The target is an SRPBCC domain-containing protein from Bacteroidota: MKKTLGLLTSALLVFSSCNNKTDKQQNQQEKMRTLKIVRSFDVEPEKVFGAFTNPDDMIVWWTPDTKFDIDLRVGGQYSITRKEGETTYVMSGKYLEVEQPRKLKYTCAMLDFSPIIDTLSVEIQPDGKGGSRLTFIQEGEGINEELKQLPEGTISEREKGWNLGFDLMAQSWKKMEN

The starting design is a 67-residue minibinder: MSKASRRERAKELAKKYPKKDVEKELKKVKRQIARAEARGDGPFSLQVLNAMRDKRDTLKVTLEFMQ

This is the structural model for those sequences.
Amino acid sequence: MKKTLGLLTSALLVFSSCNNKTDKQQNQQEKMRTLKIVRSFDVEPEKVFGAFTNPDDMIVWWTPDTKFDIDLRVGGQYSITRKEGETTYVMSGKYLEVEQPRKLKYTCAMLDFSPIIDTLSVEIQPDGKGGSRLTFIQEGEGINEELKQLPEGTISEREKGWNLGFDLMAQSWKKMEN
Amino acid sequence: MSKASRRERAKELAKKYPKKDVEKELKKVKRQIARAEARGDGPFSLQVLNAMRDKRDTLKVTLEFMQ
């Protein structure tokens, strides 16, 4: 085990998952709030799908110096790693559904900091004109807690952050045309 | 995290760690949050920031059990 370092104390916070009651918590959250974003892009579904799954395309909308380890299959694991100074940040999860180029469903967590696991859903429909319509959904305890603290109709930091990424995707495709 | 889940986790941490270690970790995560808020860029930074805020909140409740 050659994983360094600094986040090992945070890994101890993850350890309590052995005692967790997550299934019961989900049953108590009948009116959970979710995040849904719909975007249109001028590229075919295969390009949009690649931006979520292919490291060479993912880097354009994630922070520079990000490392991607992707096992793109149902049950496969992934990690997205960024090093900032002496701190290493890891977003990780498992793929639940993979139907290229139309559908991807996967979990996401920052387990070194929090045991919270949300689910991300990506659906991509052709628009009939060579472009695509993305429906992006985040659901789970994390996003529910973020949204419950906001007045109805407020655009959350989370929605703004995802949309910054989606804007970078779109921008990258326009730059290549020019 | 729900209030109930956070409380249970905080009790477990309070049993496992000395108060000084929890205080040190809380100070560390507060600095990490401040740096992440200053960057404010893209979905990765927000994923990190919200996870750090969750850790901060759990550590605060942990210290309440250690008075």

The target's site combines aromatic and nonpolar residues (Trp61, Trp62, Tyr89, Met91, Met110, Phe113, Trp162) with charged ones (Arg82, Glu84, Glu141, Glu157, Arg158). The binder meets it mainly through helix 3. All structures here are predicted, and the binding outcomes are computed from them rather than measured. Each step makes one substitution in the template, the best design so far.

## Step 1: R53Y

Problem: What does R53Y do in the binder's helix 3?

Solution: Predicted binding is about the same, so the template stays. Arg53 forms a salt bridge with target Glu157, whereas tyrosine finds no steady partner. The bridge appears dispensable, or new contacts elsewhere offset its loss.

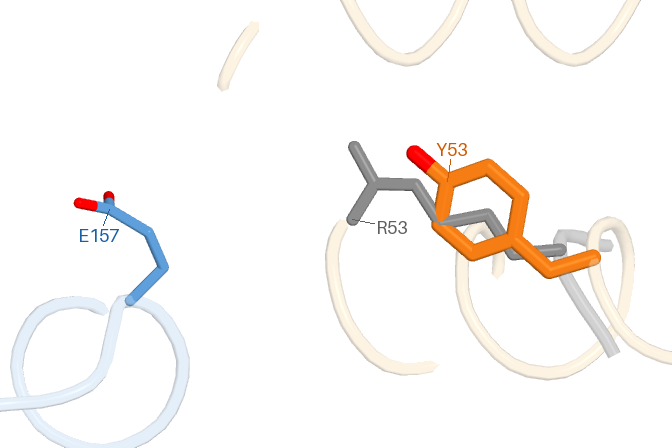
R53Y beside target Glu157, with the old side chain gray, the new one orange and the target blue. Each close-up shows one of several predicted models, with close polar atoms joined by dashes; the discussion ignores those that don't recur across predictions.

## Step 2: R39Y

Problem: How does R39Y, in helix 2, fare?

Solution: The predicted effect is negative, and Arg39 stays. The arginine pairs with target Glu84, despite the like charge of target Arg82 nearby. Tyrosine cannot form that salt bridge, a plausible cause, but the variant cannot be placed reliably on the target.

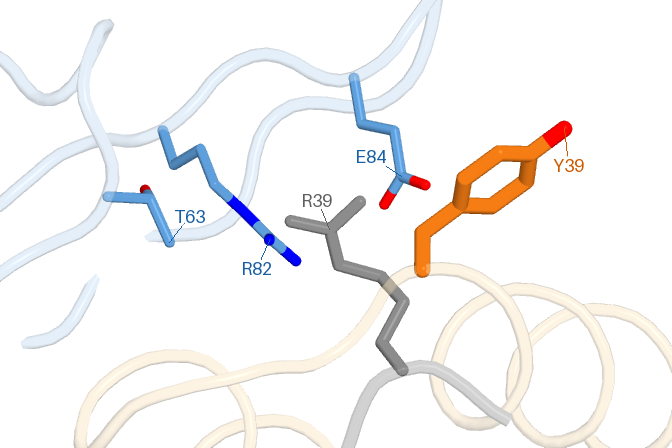
R39Y with target Thr63, Arg82 and Glu84.

## Step 3: Q47N

Problem: What happens when Q47N shortens an amide side chain in helix 3?

Solution: The predicted effect is neutral, and Gln47 is retained. Asparagine keeps the hydrogen bond to target Arg158 but no longer reaches Met91 or Met110. In this template, the polar contact may be enough.

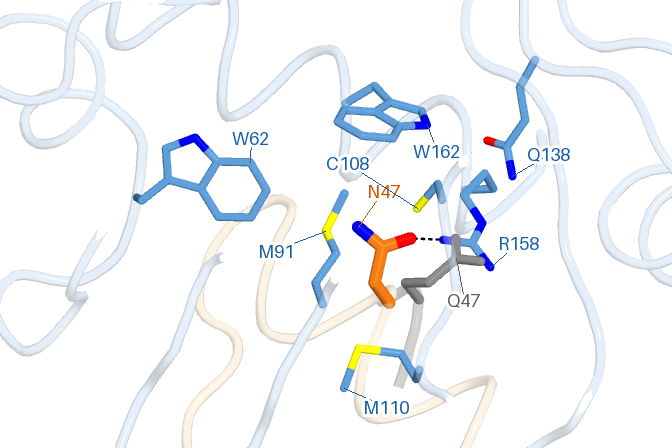
Q47N among target residues including Met91, Met110 and Arg158.

## Step 4: K55Y

Problem: What follows from K55Y, further along helix 3?

Solution: The variant is predicted to bind more weakly and is set aside. Lys55 lies against target Phe113. A second ring might seem a natural partner, but the variant has no reliable modelled arrangement, so contacts cannot explain the result.

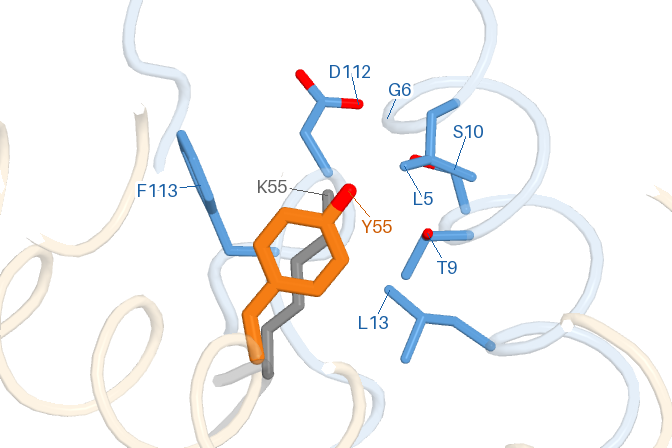
K55Y with target residues including Leu5, Asp112 and Phe113.

## Step 5: V48L

Problem: How does the complex respond to V48L in helix 3?

Solution: This is a large predicted gain, and the variant becomes the template. Valine touches target Tyr89 and Met110; leucine keeps both and also reaches Phe113. Binder Phe44 adds contacts with target Met91 and Met110. The longer nonpolar side chain probably fills this hydrophobic patch more completely.

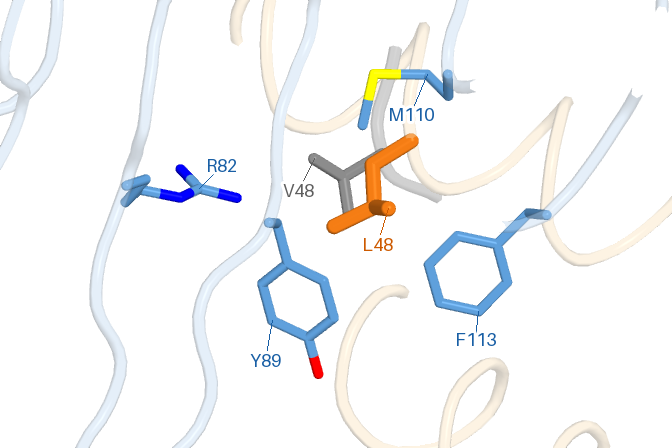
V48L with target Arg82, Tyr89, Met110 and Phe113.

## Step 6: Q32Y

Problem: What is the effect of Q32Y in helix 2?

Solution: It is predicted to destabilize the complex greatly, so Gln32 stays. In the template, glutamine rests against target Phe113, while tyrosine only grazes target Thr87 and Tyr89. The rigid ring may not fit where the flexible glutamine does.

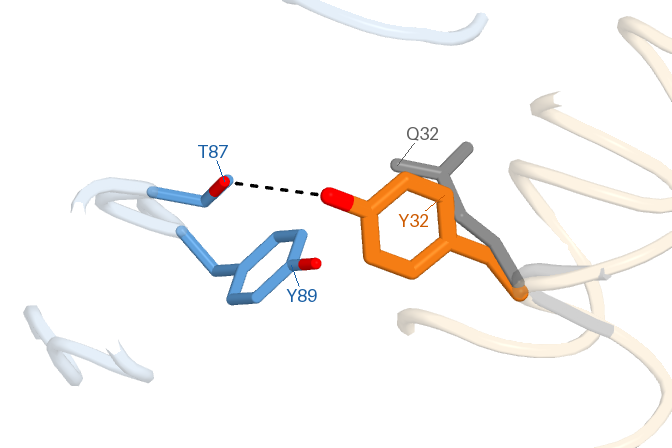
Q32Y near target Thr87 and Tyr89, with the old binder laid onto the new pose.

## Step 7: Q47N

Problem: What does Q47N do now that binder Leu48 is its neighbour?

Solution: Here it brings a predicted loss and is dropped. Asparagine retains the hydrogen bond to target Arg158 and touches Met91 and Met110, but loses glutamine's close fit against Cys108 and Arg158. Binder Asn50 also loses its hydrogen bond to target Glu146. Set beside step 3, this suggests that the value of glutamine's length depends on its surroundings.

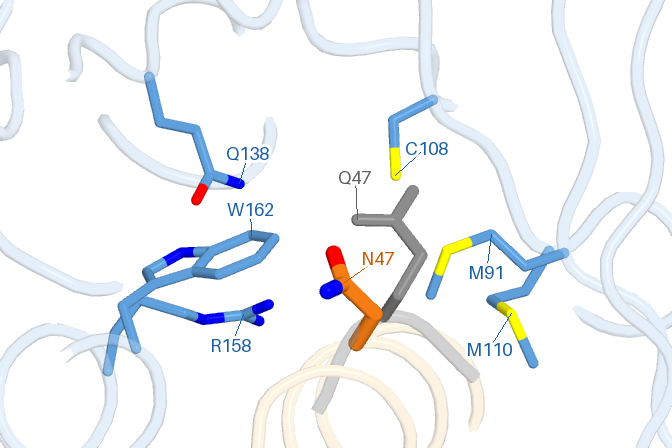
Q47N with target residues including Met91, Cys108, Met110 and Arg158.

## Step 8: S5D

Problem: Does S5D, a negative charge in helix 1, make a difference?

Solution: Predicted binding hardly changes, and the template stands. Neither serine nor aspartate holds a lasting contact with the target, which is consistent with that result.

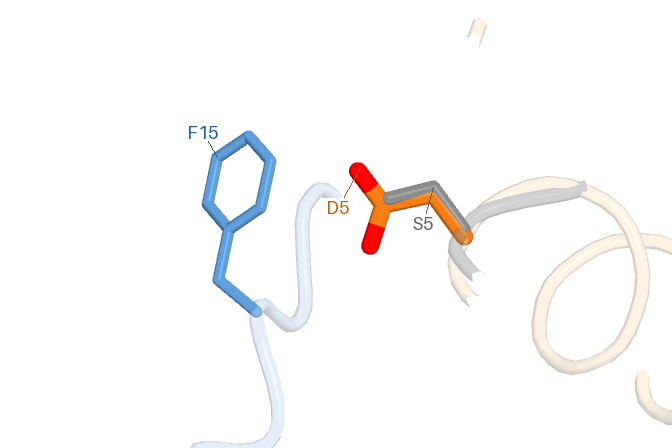
S5D with target Phe15, the old binder overlaid on the new pose.

## Step 9: L46N

Problem: What comes of L46N, which makes a helix 3 position polar?

Solution: The variant is predicted to bind more tightly and becomes the template. Like leucine, asparagine sits against target Glu157 and Gly161. A backbone hydrogen bond to target Arg158 goes, and a hydrogen bond to the backbone of Glu157 appears. A small amide likely suits this polar stretch of helix, and binder Asp41 and Pro43 also gain contacts along it.

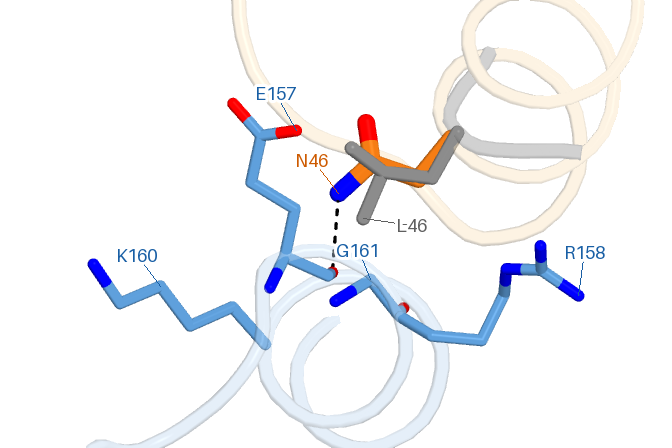
L46N with target Glu157, Arg158, Lys160 and Gly161.

## Step 10: S5H

Problem: How does S5H, in helix 1, compare with the template?

Solution: The predicted effect is positive, and His5 is carried forward. Where serine has no steady partner, histidine leans on target Glu141 and hydrogen-bonds to it. Its reach and ability to donate a hydrogen bond probably suit this acidic partner as aspartate does not.

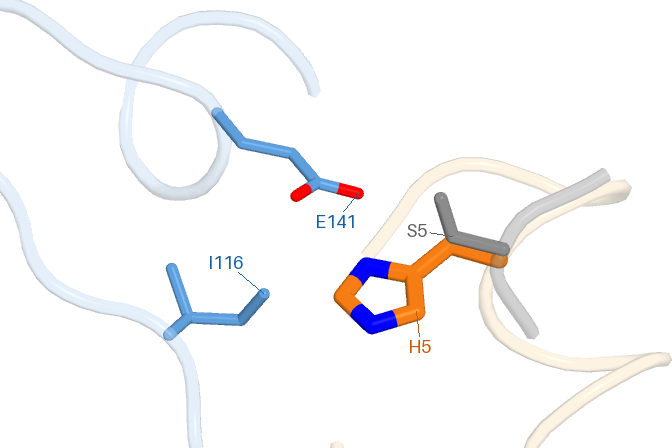
S5H with target Ile116 and Glu141.

## Step 11: K55V

Problem: What if K55V puts a short, branched side chain in helix 3?

Solution: A large predicted loss follows, so Lys55 remains. Valine still touches target Phe113 and adds Leu5, but binder Val29 and Gln32 both lose Phe113. Since tyrosine also fares poorly here, lysine's long, flexible chain may best accommodate the packing around that ring.

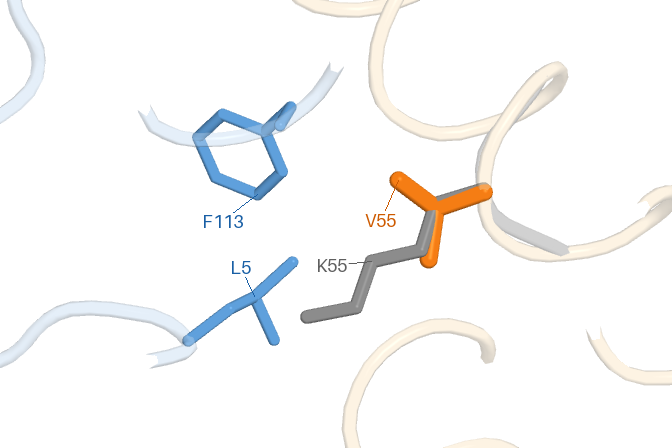
K55V with target Leu5 and Phe113, the old binder overlaid on the new pose.

## Step 12: M52F

Problem: How does M52F, an aromatic substitution in helix 3, turn out?

Solution: The variant is predicted to bind much more weakly and is discarded. Phenylalanine meets the same target residues as methionine, Tyr89 and Phe113, but the binder shifts and its Val29 and Gln32 come away from Phe113. Methionine probably bends to fit a space that a ring cannot.

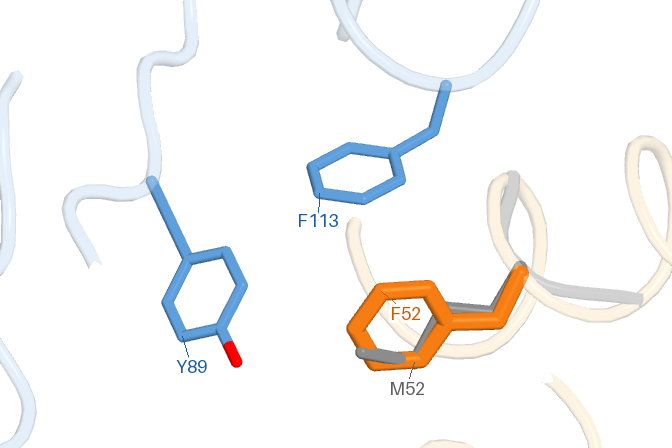
M52F with target Tyr89 and Phe113, the old binder laid onto the new pose.

## Step 13: G42Y

Problem: What does G42Y do in the loop before helix 3?

Solution: The predicted effect is strongly negative, and Gly42 stays. Glycine only skims target Gly161 and Leu164, and tyrosine does little more with Thr63 and Leu164. Meanwhile, binder Pro43 and Asn46 lose contact with target Gly161. The turn may need glycine's small size or backbone freedom.

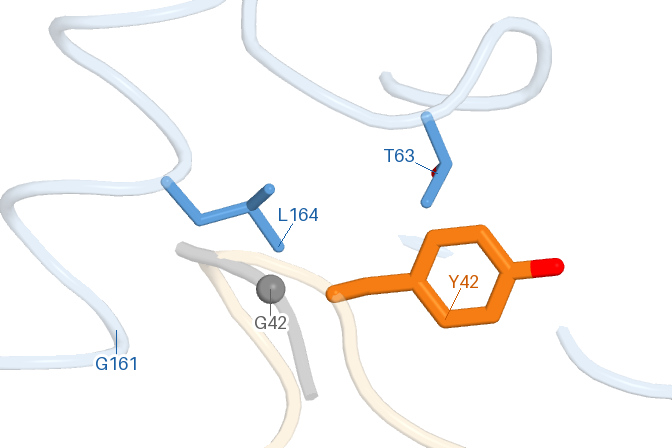
G42Y with target Thr63, Gly161 and Leu164.

## Step 14: P43Y

Problem: What results from P43Y, at the start of helix 3?

Solution: It is predicted to destabilize the complex severely and is not kept. Proline nestles among target Trp61, Trp62, Gly161, Trp162 and Gly165, whereas tyrosine merely brushes Leu164. The binder moves, and its Phe44 loses target Ile80, Val90 and Met91. Tyrosine seems too large for the pocket.

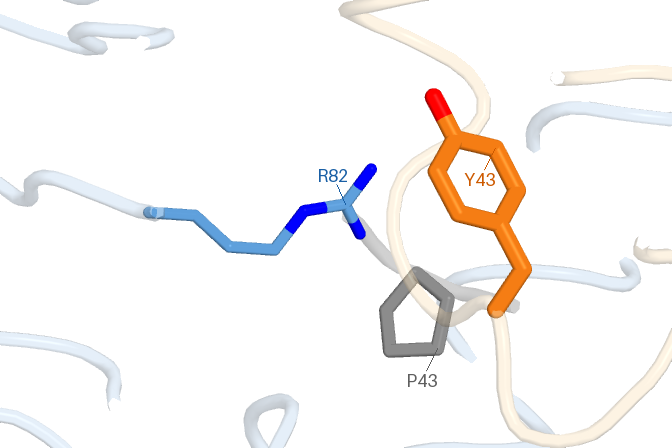
P43Y with target Arg82, the old binder superimposed on the new pose.

## Step 15: L48K

Problem: What happens when L48K adds a positive charge to helix 3?

Solution: The predicted loss is large, so Leu48 is retained. Lysine keeps target Tyr89 and Met110 and forms a salt bridge with Glu84, but it loses Phe113 and approaches the positive Arg82. The bridge apparently cannot repay the cost of putting charge in a hydrophobic patch.

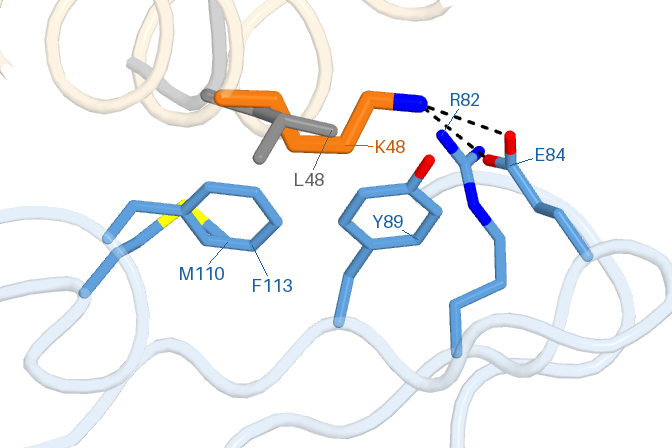
L48K with target Arg82, Glu84, Tyr89, Met110 and Phe113.

## Step 16: P43V

Problem: How does P43V fare at the start of helix 3?

Solution: This variant is predicted to bind more weakly, and Pro43 stays. Valine keeps target Trp61, Trp62 and Trp162 but loses Gly161 and Gly165. A compact side chain appears less disruptive than tyrosine, though proline's ring seems to match the pocket best.

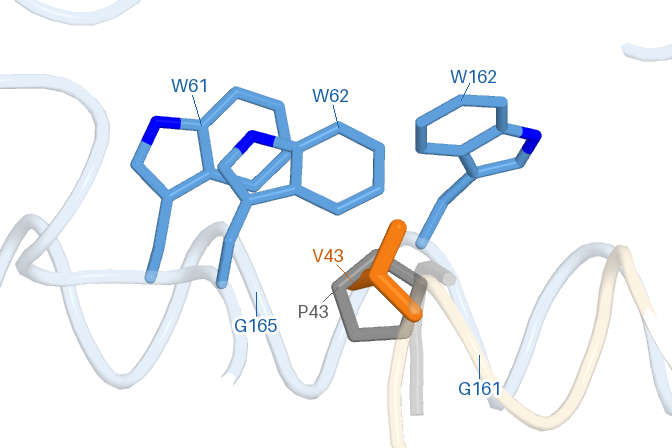
P43V with target Trp61, Trp62, Gly161, Trp162 and Gly165.

## Step 17: S2H

Problem: What does S2H do in the binder's N-terminal loop?

Solution: The predicted effect is negative, leaving the template unchanged. Serine's backbone hydrogen bond to target Glu141 gives way to histidine's hydrogen bond and contact with Glu145. Binder Met1 loses target Pro115, and binder His5 no longer rests against Glu141, so the new partnership may displace more useful ones.

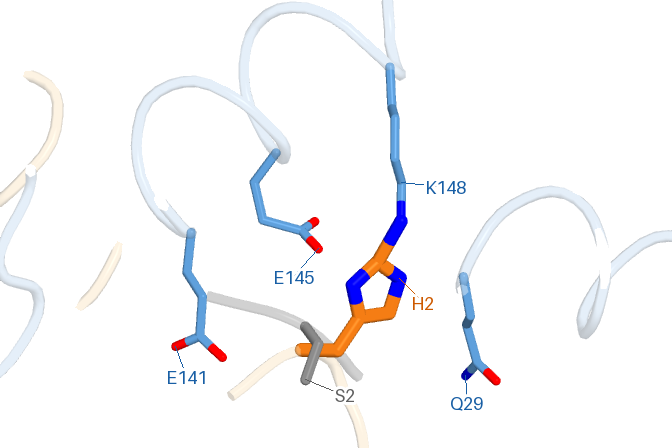
S2H with target Gln29, Glu141, Glu145 and Lys148.

## What the predictions favor

The best design carries V48L, L46N and S5H and is predicted to bind far more tightly than the start, with a confidently modelled interface: MSKAHRRERAKELAKKYPKKDVEKELKKVKRQIARAEARGDGPFSNQLLNAMRDKRDTLKVTLEFMQ

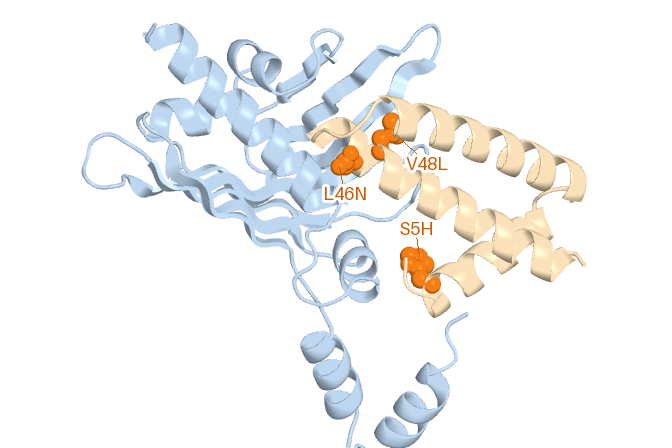
The final complex, with the target pale blue, the binder pale orange and the side chains from S5H, L46N and V48L as orange spheres.

The predictions favor a closely fitted hydrophobic core on the binder's helix 3. Pro43 occupies the target's tryptophan pocket, Phe44 covers the adjoining strands, and Leu48 and Met52 span target Tyr89 and Phe113. Binder Val29, Gln32 and Lys55 complete the packing around Phe113.

Around that core, they favor polar side chains that reach specific partners: binder His5 for target Glu141, Arg39 for target Glu84, Asn46 for the backbone of target Glu157, and Gln47 for target Arg158. Binder position 53 appears more tolerant.

They disfavor bulky rings at binder positions 32, 42, 43 and 52, positive charge at 48, and trading Lys55 for tyrosine or valine. A new hydrogen bond or salt bridge is best judged together with the neighbouring contacts it costs.